Scientist: The target is a flavodoxin-like domain-containing protein from an Acidobacteriota bacterium. Every structure and every binding outcome discussed here comes from computer prediction; none has been measured.
Target sequence: MAAHILQVAYYDTLQEIRAKMLEAAGYQVTSVLGNDNAMGLNGAVIATADLVVVGFSTPHSVRAAMVHWFKAHYPKIPVVALQFYGWEKFAEADVATLSEDPTIWLAEIASILKS
Starting binder sequence: KITRTYKLDDGYTAILTFWKISESPELKVISVKVKDPDGDIDIFGQFPMDEAPKKVNKSKAIRNGNVVPLKQSKKFYKELKKVLKELIEEVKNQ

Co-folded model of the target and the binder:
Amino acid sequence: MAAHILQVAYYDTLQEIRAKMLEAAGYQVTSVLGNDNAMGLNGAVIATADLVVVGFSTPHSVRAAMVHWFKAHYPKIPVVALQFYGWEKFAEADVATLSEDPTIWLAEIASILKS
Amino acid sequence: KITRTYKLDDGYTAILTFWKISESPELKVISVKVKDPDGDIDIFGQFPMDEAPKKVNKSKAIRNGNVVPLKQSKKFYKELKKVLKELIEEVKNQ
């Protein structure tokens, strides 16, 4: 069965292209825009996710809060935080990786899902 | 991967990158990064190559690592669209 990725995005054009990249890599993707919509998802749907990706196109505090919420409520699900700049810190994320190069962040996701 | 840098008016620099994730048209992608005269990234977006000239005005502005509302002139977007079309033509001739 294909791994299921939950994507939290903050801008629809980036969400769309990222979802297509993940689907092309063979994943089933659930996408939501914004923290409120992510937290409002059916908990049974969230619990089926094998990995969460948090997008970068919002202030850092909003992204960090999203990472915190997922780790607090679903600690077994790995969280990948996409970075706009490489110096951005996400202490609670399982991985933080640069967003611009899809070969890098897709490889990071594949690495987590293989382990 | 093809990266090209274009000088724009008023000291802006466009750094455009073509990514071929797959042969699907939707996954031939252009990343748009524009630096202001001080070198800070002012705009970032990613689009399917064939949609990039039409959609580039929807790119987010970024200041000090934060995404902010985009405020650029029609002239600016005309220049950016021109260099996008130049990259697209180069890629299609490869």
The first round makes three substitutions in the binder together: L27D, I41M and F44H. How does it compare with the starting design, which is the current lead?

Colleague: It underperforms in silico by a wide margin, so the lead stays as it is. In the lead, the binder's L27 (strand 3) lies against the target's K20 and M21, I41 (a loop) against F84, and F44 (strand 4) against F56, F84 and E100. With the changes, the model finds no reliable placement for the binder, so there are no new contacts to read. One likely factor is that D27 and H44 put charge or polarity where greasy side chains sat, though the round can't separate the three.

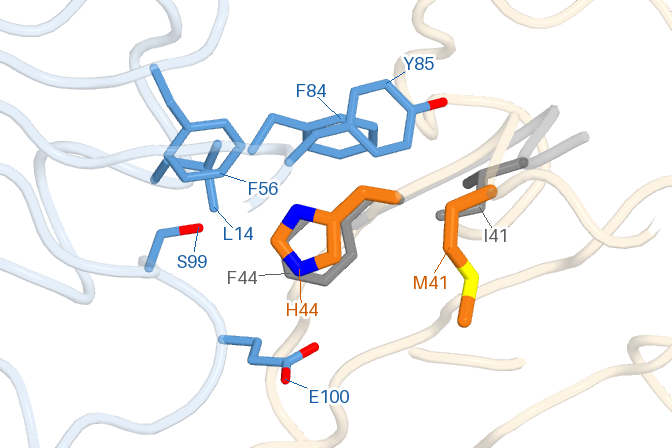
Close-up of F44H and I41M, with the old side chains in gray, the new ones in orange and the target's L14, F56, F84, Y85, S99 and E100 in blue. The close-ups each come from a single predicted structure, whose polar contacts are dashed; the discussion ignores those that don't recur across predictions.

Scientist: The next round pairs L27F with F44N on the same lead. What happens to the two contacts?

Colleague: Predicted affinity falls sharply, and the lead is unchanged. L27 and F44 start from the contacts just described, with K20 and M21 for the first and F56, F84 and E100 for the second. Again no dependable pose emerges. N44 is smaller and more polar than F44, which may cost the aromatic contact with the target's F56 and F84. F27 changes at the same time, so the blame can't be assigned.

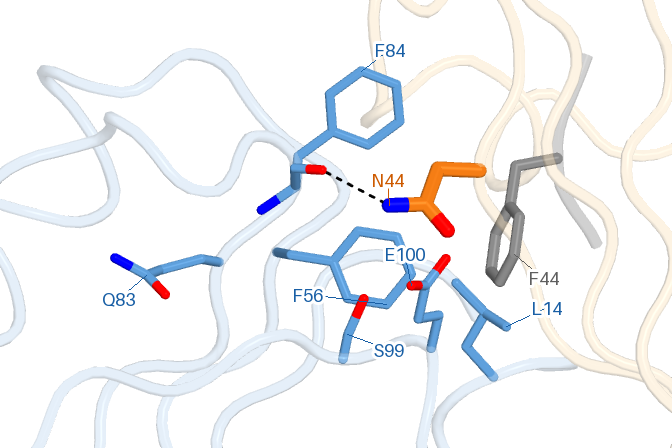
Close-up of F44N, with the target's L14, F56, Q83, F84, S99 and E100 drawn.

Scientist: Now Q46N and K60Y, in neighboring strands of the binder. What does the model make of them?

Colleague: The pair is computed to be highly unfavorable, and the lead holds. In strand 4, the side chain of Q46 hydrogen-bonds to the backbone of the target's E100; in strand 5, K60 rests against the target's Y11. Neither contact can be traced afterwards, because the predicted complex is not trustworthy. N carries the same polar group as Q on a shorter side chain, so it may fail to reach E100.

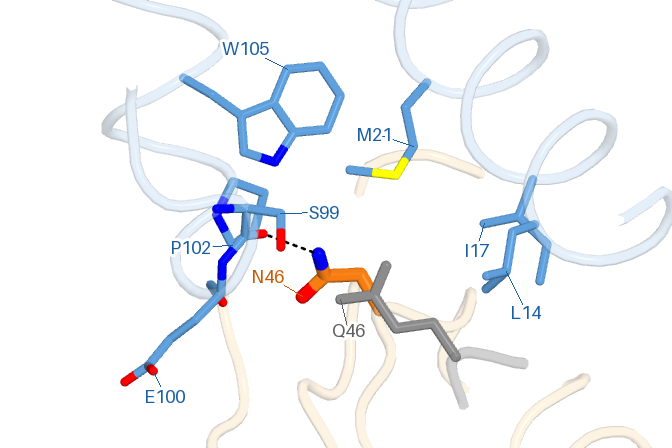
Close-up of Q46N, with the target's L14, I17, M21, S99, E100, P102 and W105 drawn.

Scientist: Next come E26Y, I41F and S59T, all in binder loops. Where does that round land?

Colleague: Level with the current lead, so nothing is carried forward. E26 had rested on the target's K20 and formed a salt bridge with it, whereas Y26 only grazes I17 and K20. F41 no longer holds the contact I41 had with F84, and T59 loses a faint touch on Y11. On contacts alone one would expect a penalty, and they don't explain why there is none. Perhaps the charge pair at K20 contributes little.

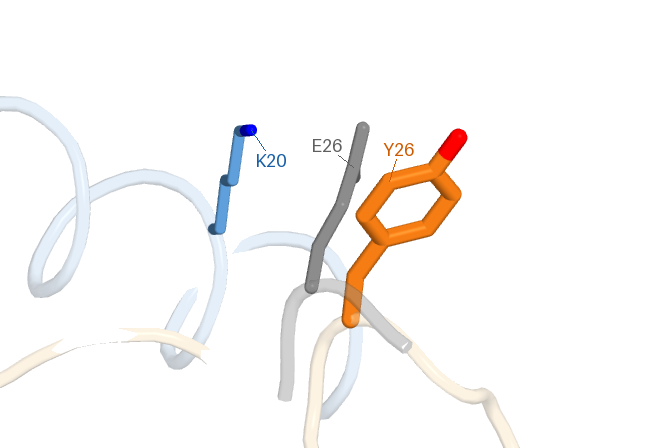
Close-up of E26Y, with the target's K20 drawn.

Scientist: What about F47V together with I62V, which trims one side chain in strand 4 and one in strand 5?

Colleague: This version is less likely to bind, by the model, and the lead remains. The binder's F47 made only light contact with the target's T13, and V47 makes none that lasts. V62 still sits against F84, as I62 did. Losing the bulk of F47 may be part of the cost, but with two changes made together that is only a clue.

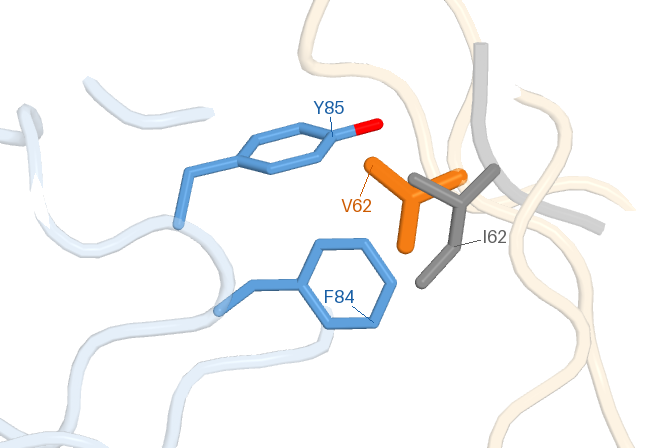
Close-up of I62V, with the target's F84 and Y85 drawn.

Scientist: The next round combines T17S, E26K and Q46R. Does the polar edge of the interface accept them?

Colleague: The trio underperforms in silico, by a plain rather than a large margin, and is not kept. S17, in strand 2, drops the slight touch T17 had on the target's E100. K26 still lies against K20, but the salt bridge made by E26 is gone. R46 hydrogen-bonds through its side chain to the backbones of S99 and E100 and also rests on I17, so position 46 gains contacts. A reasonable inference is that K26 sets one positive charge beside another at K20.

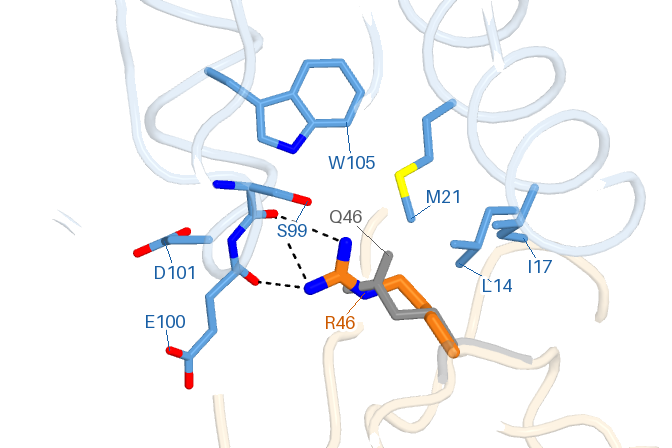
Close-up of Q46R, with the target's L14, I17, M21, S99, E100, D101 and W105 drawn.

Scientist: L27F returns here, this time with V67A. How does that pair do?

Colleague: Far worse than the current lead, in predicted affinity. L27 begins against the target's K20 and M21, and V67, in a loop, against S57 and T58. The model offers no convincing pose with F27 and A67. Since F is as greasy as L, size may be the difficulty at position 27, although A67 also gives up some bulk.

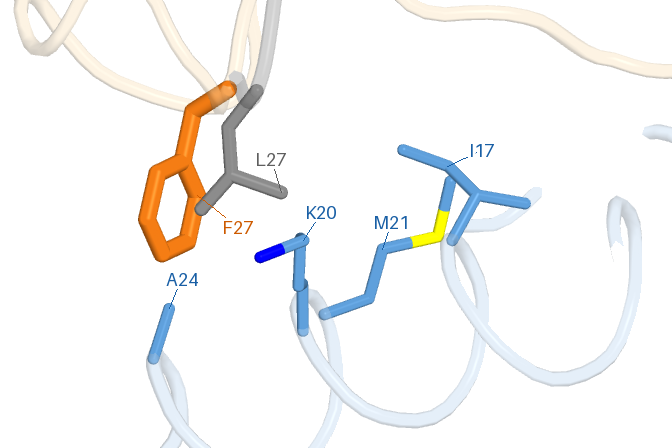
Close-up of L27F laid onto the earlier design's pose, with the target's I17, K20, M21 and A24 drawn.

Scientist: And K58R with I62V?

Colleague: No real change in predicted affinity, so the lead stands. R58, in a loop, keeps the hydrogen bond from the binder's backbone to the target's Y11 and adds a salt bridge with D12. V62 keeps its contact with F84 and reaches Y85 too. The contacts look slightly richer yet bring no predicted gain; possibly the new charge pair is worth little.

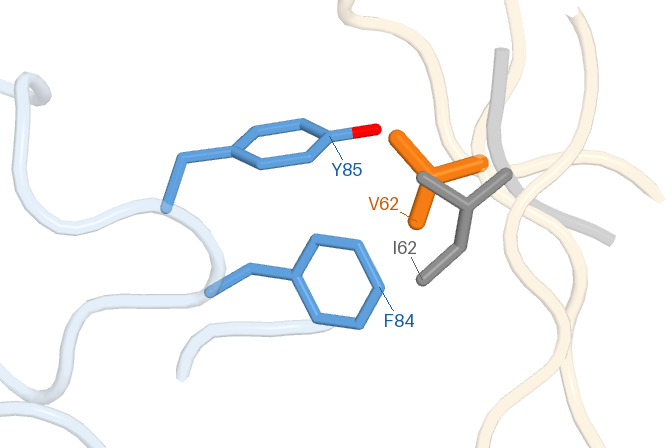
Close-up of I62V, with the target's F84 and Y85 drawn.

Scientist: The following round makes K33A and N64G. One removes a charged side chain and the other removes a side chain altogether. What is the verdict?

Colleague: The pair outperforms the lead in silico, so A33 and G64 are carried forward. K33, in strand 3, had a salt bridge with the target's E100, and A33 touches nothing steadily. G64, in a loop, just brushes F84 and Y85, much as N64 brushed Y85. The binder also shifts on the target. I21 now meets T103, S24 meets A24 and I43 meets F84, while F44 leaves F56 and F84 and K58 loses its backbone bond to Y11. Perhaps the new greasy contact at F84 helps repay the lost charge pair, but the shift makes it hard to credit either substitution.

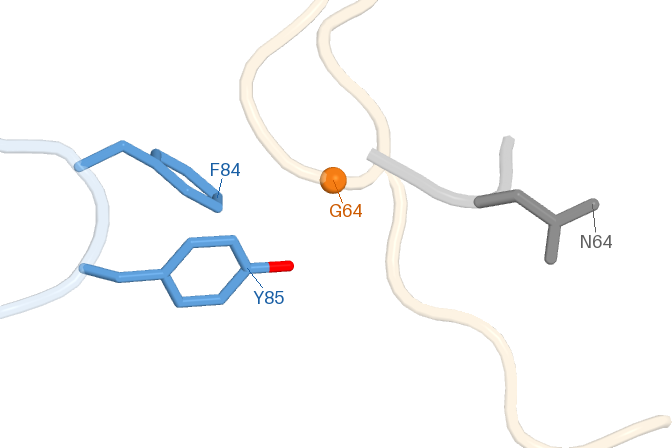
Close-up of N64G, with the old binder laid onto the new pose and the target's F84 and Y85 drawn.

Scientist: On that new lead, V67P and L87F are made together. What follows?

Colleague: A large drop in predicted affinity, so neither is kept. V67 now lies against the target's Y11, and P67 only skims S57. Position 87, in helix 2, has no steady target contact before or after. The pose moves again: S59 gains Y11, I62 gains F84, and the backbone of G65 bonds to that of T58. Against that, I21 loses T103, S24 loses A24 and Q46 loses I17. F87 is bulkier than L87 and might disturb the binder itself, but the contacts can't confirm it.

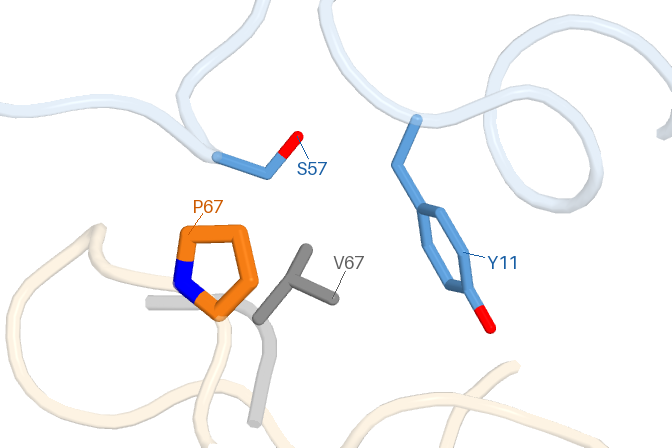
Close-up of V67P, with the target's Y11 and S57 drawn.

Scientist: Now L27F with G65V. What does the model say?

Colleague: It is computed to be strongly unfavorable, and the lead doesn't change. In this lead L27 touches the target's A24 as well as K20 and M21, while G65, in a loop, skims F56, S57, T58 and F84. No pose can be relied on once both are replaced. V65 adds bulk where G had no side chain, close to several target residues, and crowding there is a fair guess.

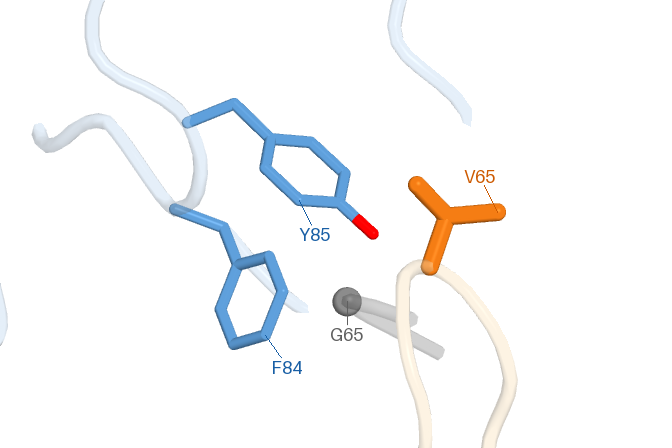
Close-up of G65V laid onto the earlier design's pose, with the target's F84 and Y85 drawn.

Scientist: V67P and L87F come back with a third substitution, Y77L. Does the trio fare differently?

Colleague: No, it also falls far short of the lead in silico. P67 has no lasting contact with the target, where V67 had Y11. Positions 77 and 87, both in helix 2, don't touch the target in either version. G65 again gains its backbone bond with T58, while I21, S24 and Q46 again lose T103, A24 and I17. The contacts don't reveal which substitution does the damage.

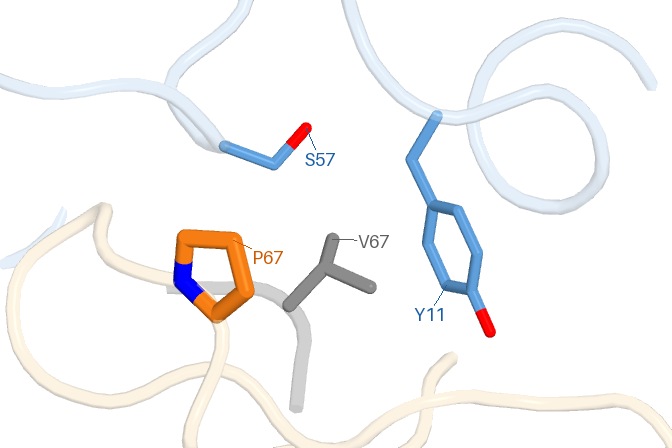
Close-up of V67P, with the target's Y11 and S57 drawn.

Scientist: Next, L27K and G65P. What becomes of position 27 with a positive charge?

Colleague: The design becomes much less likely to bind, by the model, and the lead is retained. K27 has no stable contact, where L27 had the target's K20, M21 and A24. P65 loses the light touches of G65. The pose shifts too, costing I21 its contacts with P102 and T103 and S24 its contact with A24. Like charges on K27 and the target's K20 probably repel, though P65 may share the blame.

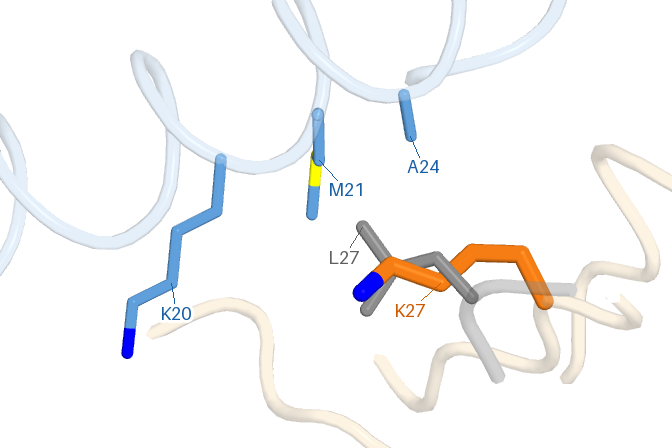
Close-up of L27K, with the target's K20, M21 and A24 drawn.

Scientist: The next set is Q46D, I62Y and V67A. How does the interface respond?

Colleague: Predicted affinity falls a long way, and the lead stays put. Q46 now rests on the target's I17 and M21 while its side chain hydrogen-bonds to the backbone of E100. I62 sits among Y11, L14 and F56, and V67 against Y11. With all three replaced, the modelled placement is too uncertain to interpret. D46 would bring a negative charge to greasy neighbors and to the acidic E100, a likely mismatch.

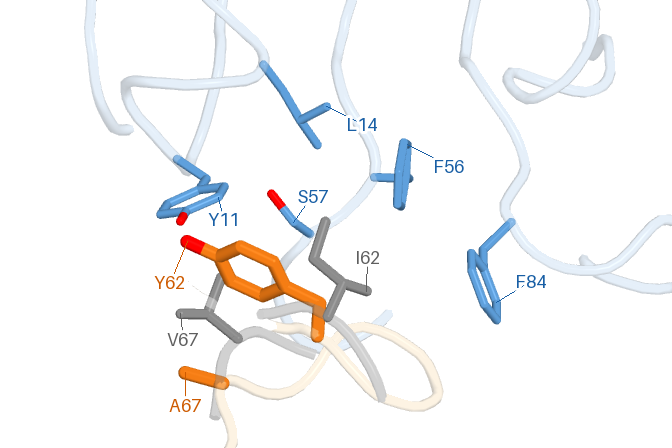
Close-up of I62Y and V67A laid onto the earlier design's pose, with the target's Y11, L14, F56, S57 and F84 drawn.

Scientist: What do I21R and K55E do?

Colleague: Together they underperform severely in silico, so the lead is kept. I21, in strand 2, nestles against the target's M21, P102 and T103. K55, in helix 1, has a salt bridge with E16 but also sits near the like-charged K20. Neither new side chain can be placed with confidence. E55 would probably repel E16, although R21 could matter just as much.

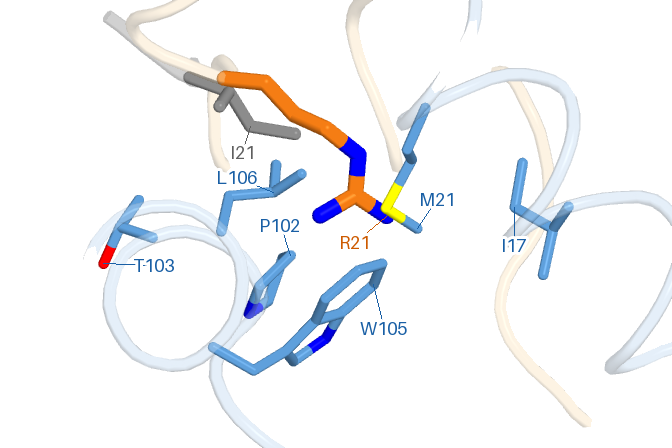
Close-up of I21R laid onto the earlier design's pose, with the target's I17, M21, P102, T103, W105 and L106 drawn.

Scientist: Now E26P, I43L and V67P are combined. What is the result?

Colleague: The trio is computed to be favorable, and P26, L43 and P67 join the lead. P26 gives up E26's contact with the target's A24, but the binder's P25 takes that contact over. L43, in strand 4, moves from F84 to F56. P67 stays on Y11 and adds S57. I62 gains F84, and G65's backbone bonds to T58's. I21 loses T103 and S24 loses A24. K55 is no longer crowded against K20, and easing that repulsion may help. V67P was also in two failing rounds, so its value seems to depend on its company.

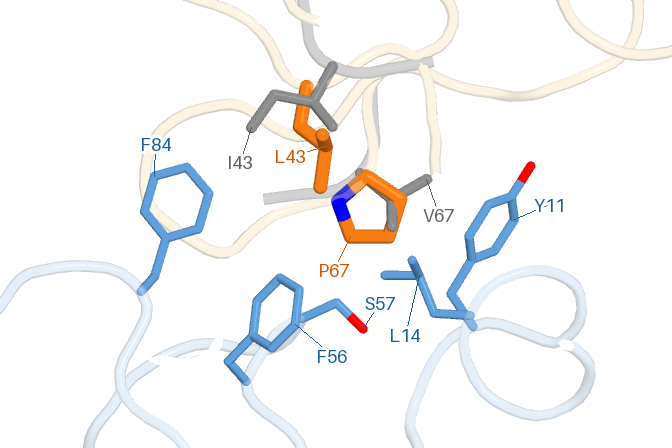
Close-up of V67P and I43L, with the target's Y11, L14, F56, S57 and F84 drawn.

Scientist: From there, W19F and P53V. How do they compare with the lead?

Colleague: Predicted affinity rises, so F19 and V53 are carried forward. W19, in strand 2, covered the target's E100, D101 and P102 and had a hydrogen bond to D101. F19 keeps only D101 and P102. Position 53, in helix 1, has no steady target contact either way. The smaller F still offers an aromatic face, which may be enough here, but the contacts don't explain why the result improves.

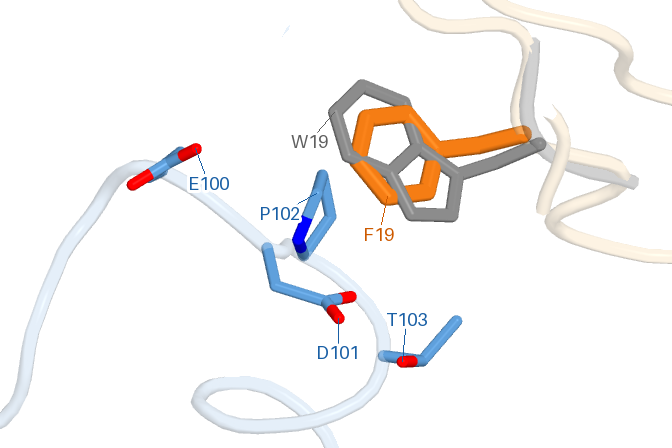
Close-up of W19F, with the target's E100, D101, P102 and T103 drawn.

Scientist: And the round with F19L, K58V and G65S?

Colleague: It ranks far below the lead in predicted affinity, and none of it is kept. F19 lies on the target's D101 and P102. K58 gives a backbone hydrogen bond to Y11 and rests on T13, and G65 lightly touches F56, T58, R63 and F84. The model can't place the changed binder reliably. L19 lacks an aromatic ring, which may matter, but three substitutions are tangled together.

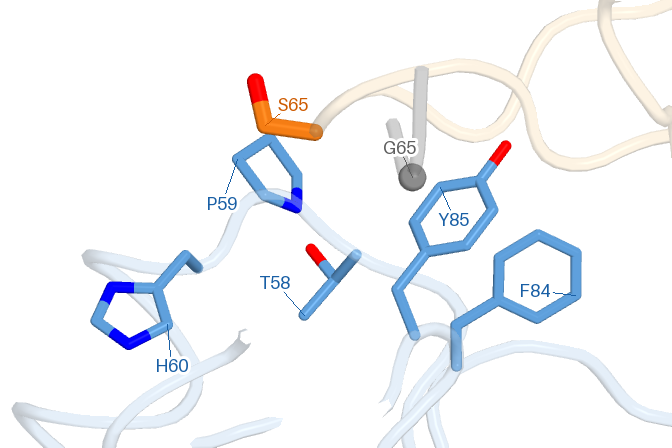
Close-up of G65S laid onto the earlier design's pose, with the target's T58, P59, H60, F84 and Y85 drawn.

Scientist: Which design finishes as the overall best?

Colleague: The lead from the W19F and P53V round. It carries W19F, E26P, K33A, I43L, P53V, N64G and V67P, and it outperforms the starting design in silico by a large margin, with a confidently predicted interface.
Final binder sequence: KITRTYKLDDGYTAILTFFKISESPPLKVISVAVKDPDGDIDLFGQFPMDEAVKKVNKSKAIRGGNPVPLKQSKKFYKELKKVLKELIEEVKNQ

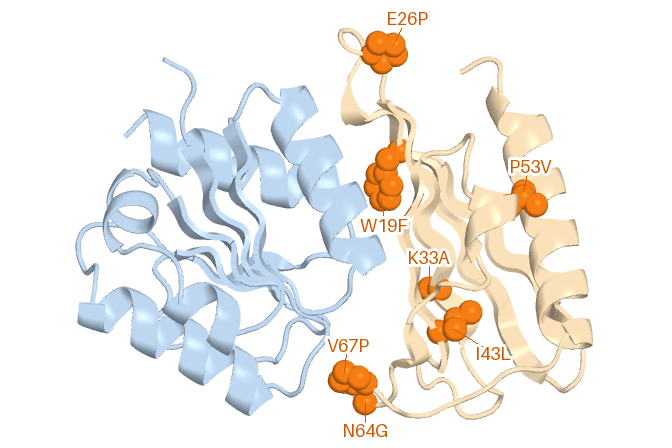
The whole final complex, with the target in pale blue, the binder in pale orange and the side chains that differ from the start as orange spheres.

Scientist: So what does this target want from a binder?

Colleague: The predictions favor a greasy core with a few well-placed charges. The binder's L27 and V29 cover the target's I17, K20, M21 and A24. Keep L at 27: D, F and K all appear only in rounds that fail badly, though always with companions. I21 suits M21 and P102, and the one round with R there does poorly. F44 meets L14, F56 and F84, and the rounds with H or N there collapse.

Scientist: And the positions around that core?

Colleague: At 19, an aromatic side chain is favored over D101 and P102. F arrives in a gain, L in a heavy loss. At 62, I is the safe choice against F84: V gives one tie and one loss, and Y appears in a large loss. Q is the best-supported choice at 46, since N, D and R all come with losses, even though the final interface shows no steady contact there. G is favored at 65, where V, P and S each accompany a large loss. P at 67 works in the final combination but not in every one.

Scientist: Where do charges belong?

Colleague: Opposite their partners: in the final model, K1 pairs with the target's D101, E51 with K20 and K55 with E16. Avoid placing another positive charge against K20 or a negative one near E16. Not every charge pair is needed, since the design improves in the round that removes K33's link to E100, and position 26 tolerates losing its link to K20. Keep the backbone bond from K58 to Y11 where possible. Every round changes at least two residues, so these are leanings for single positions, not proofs.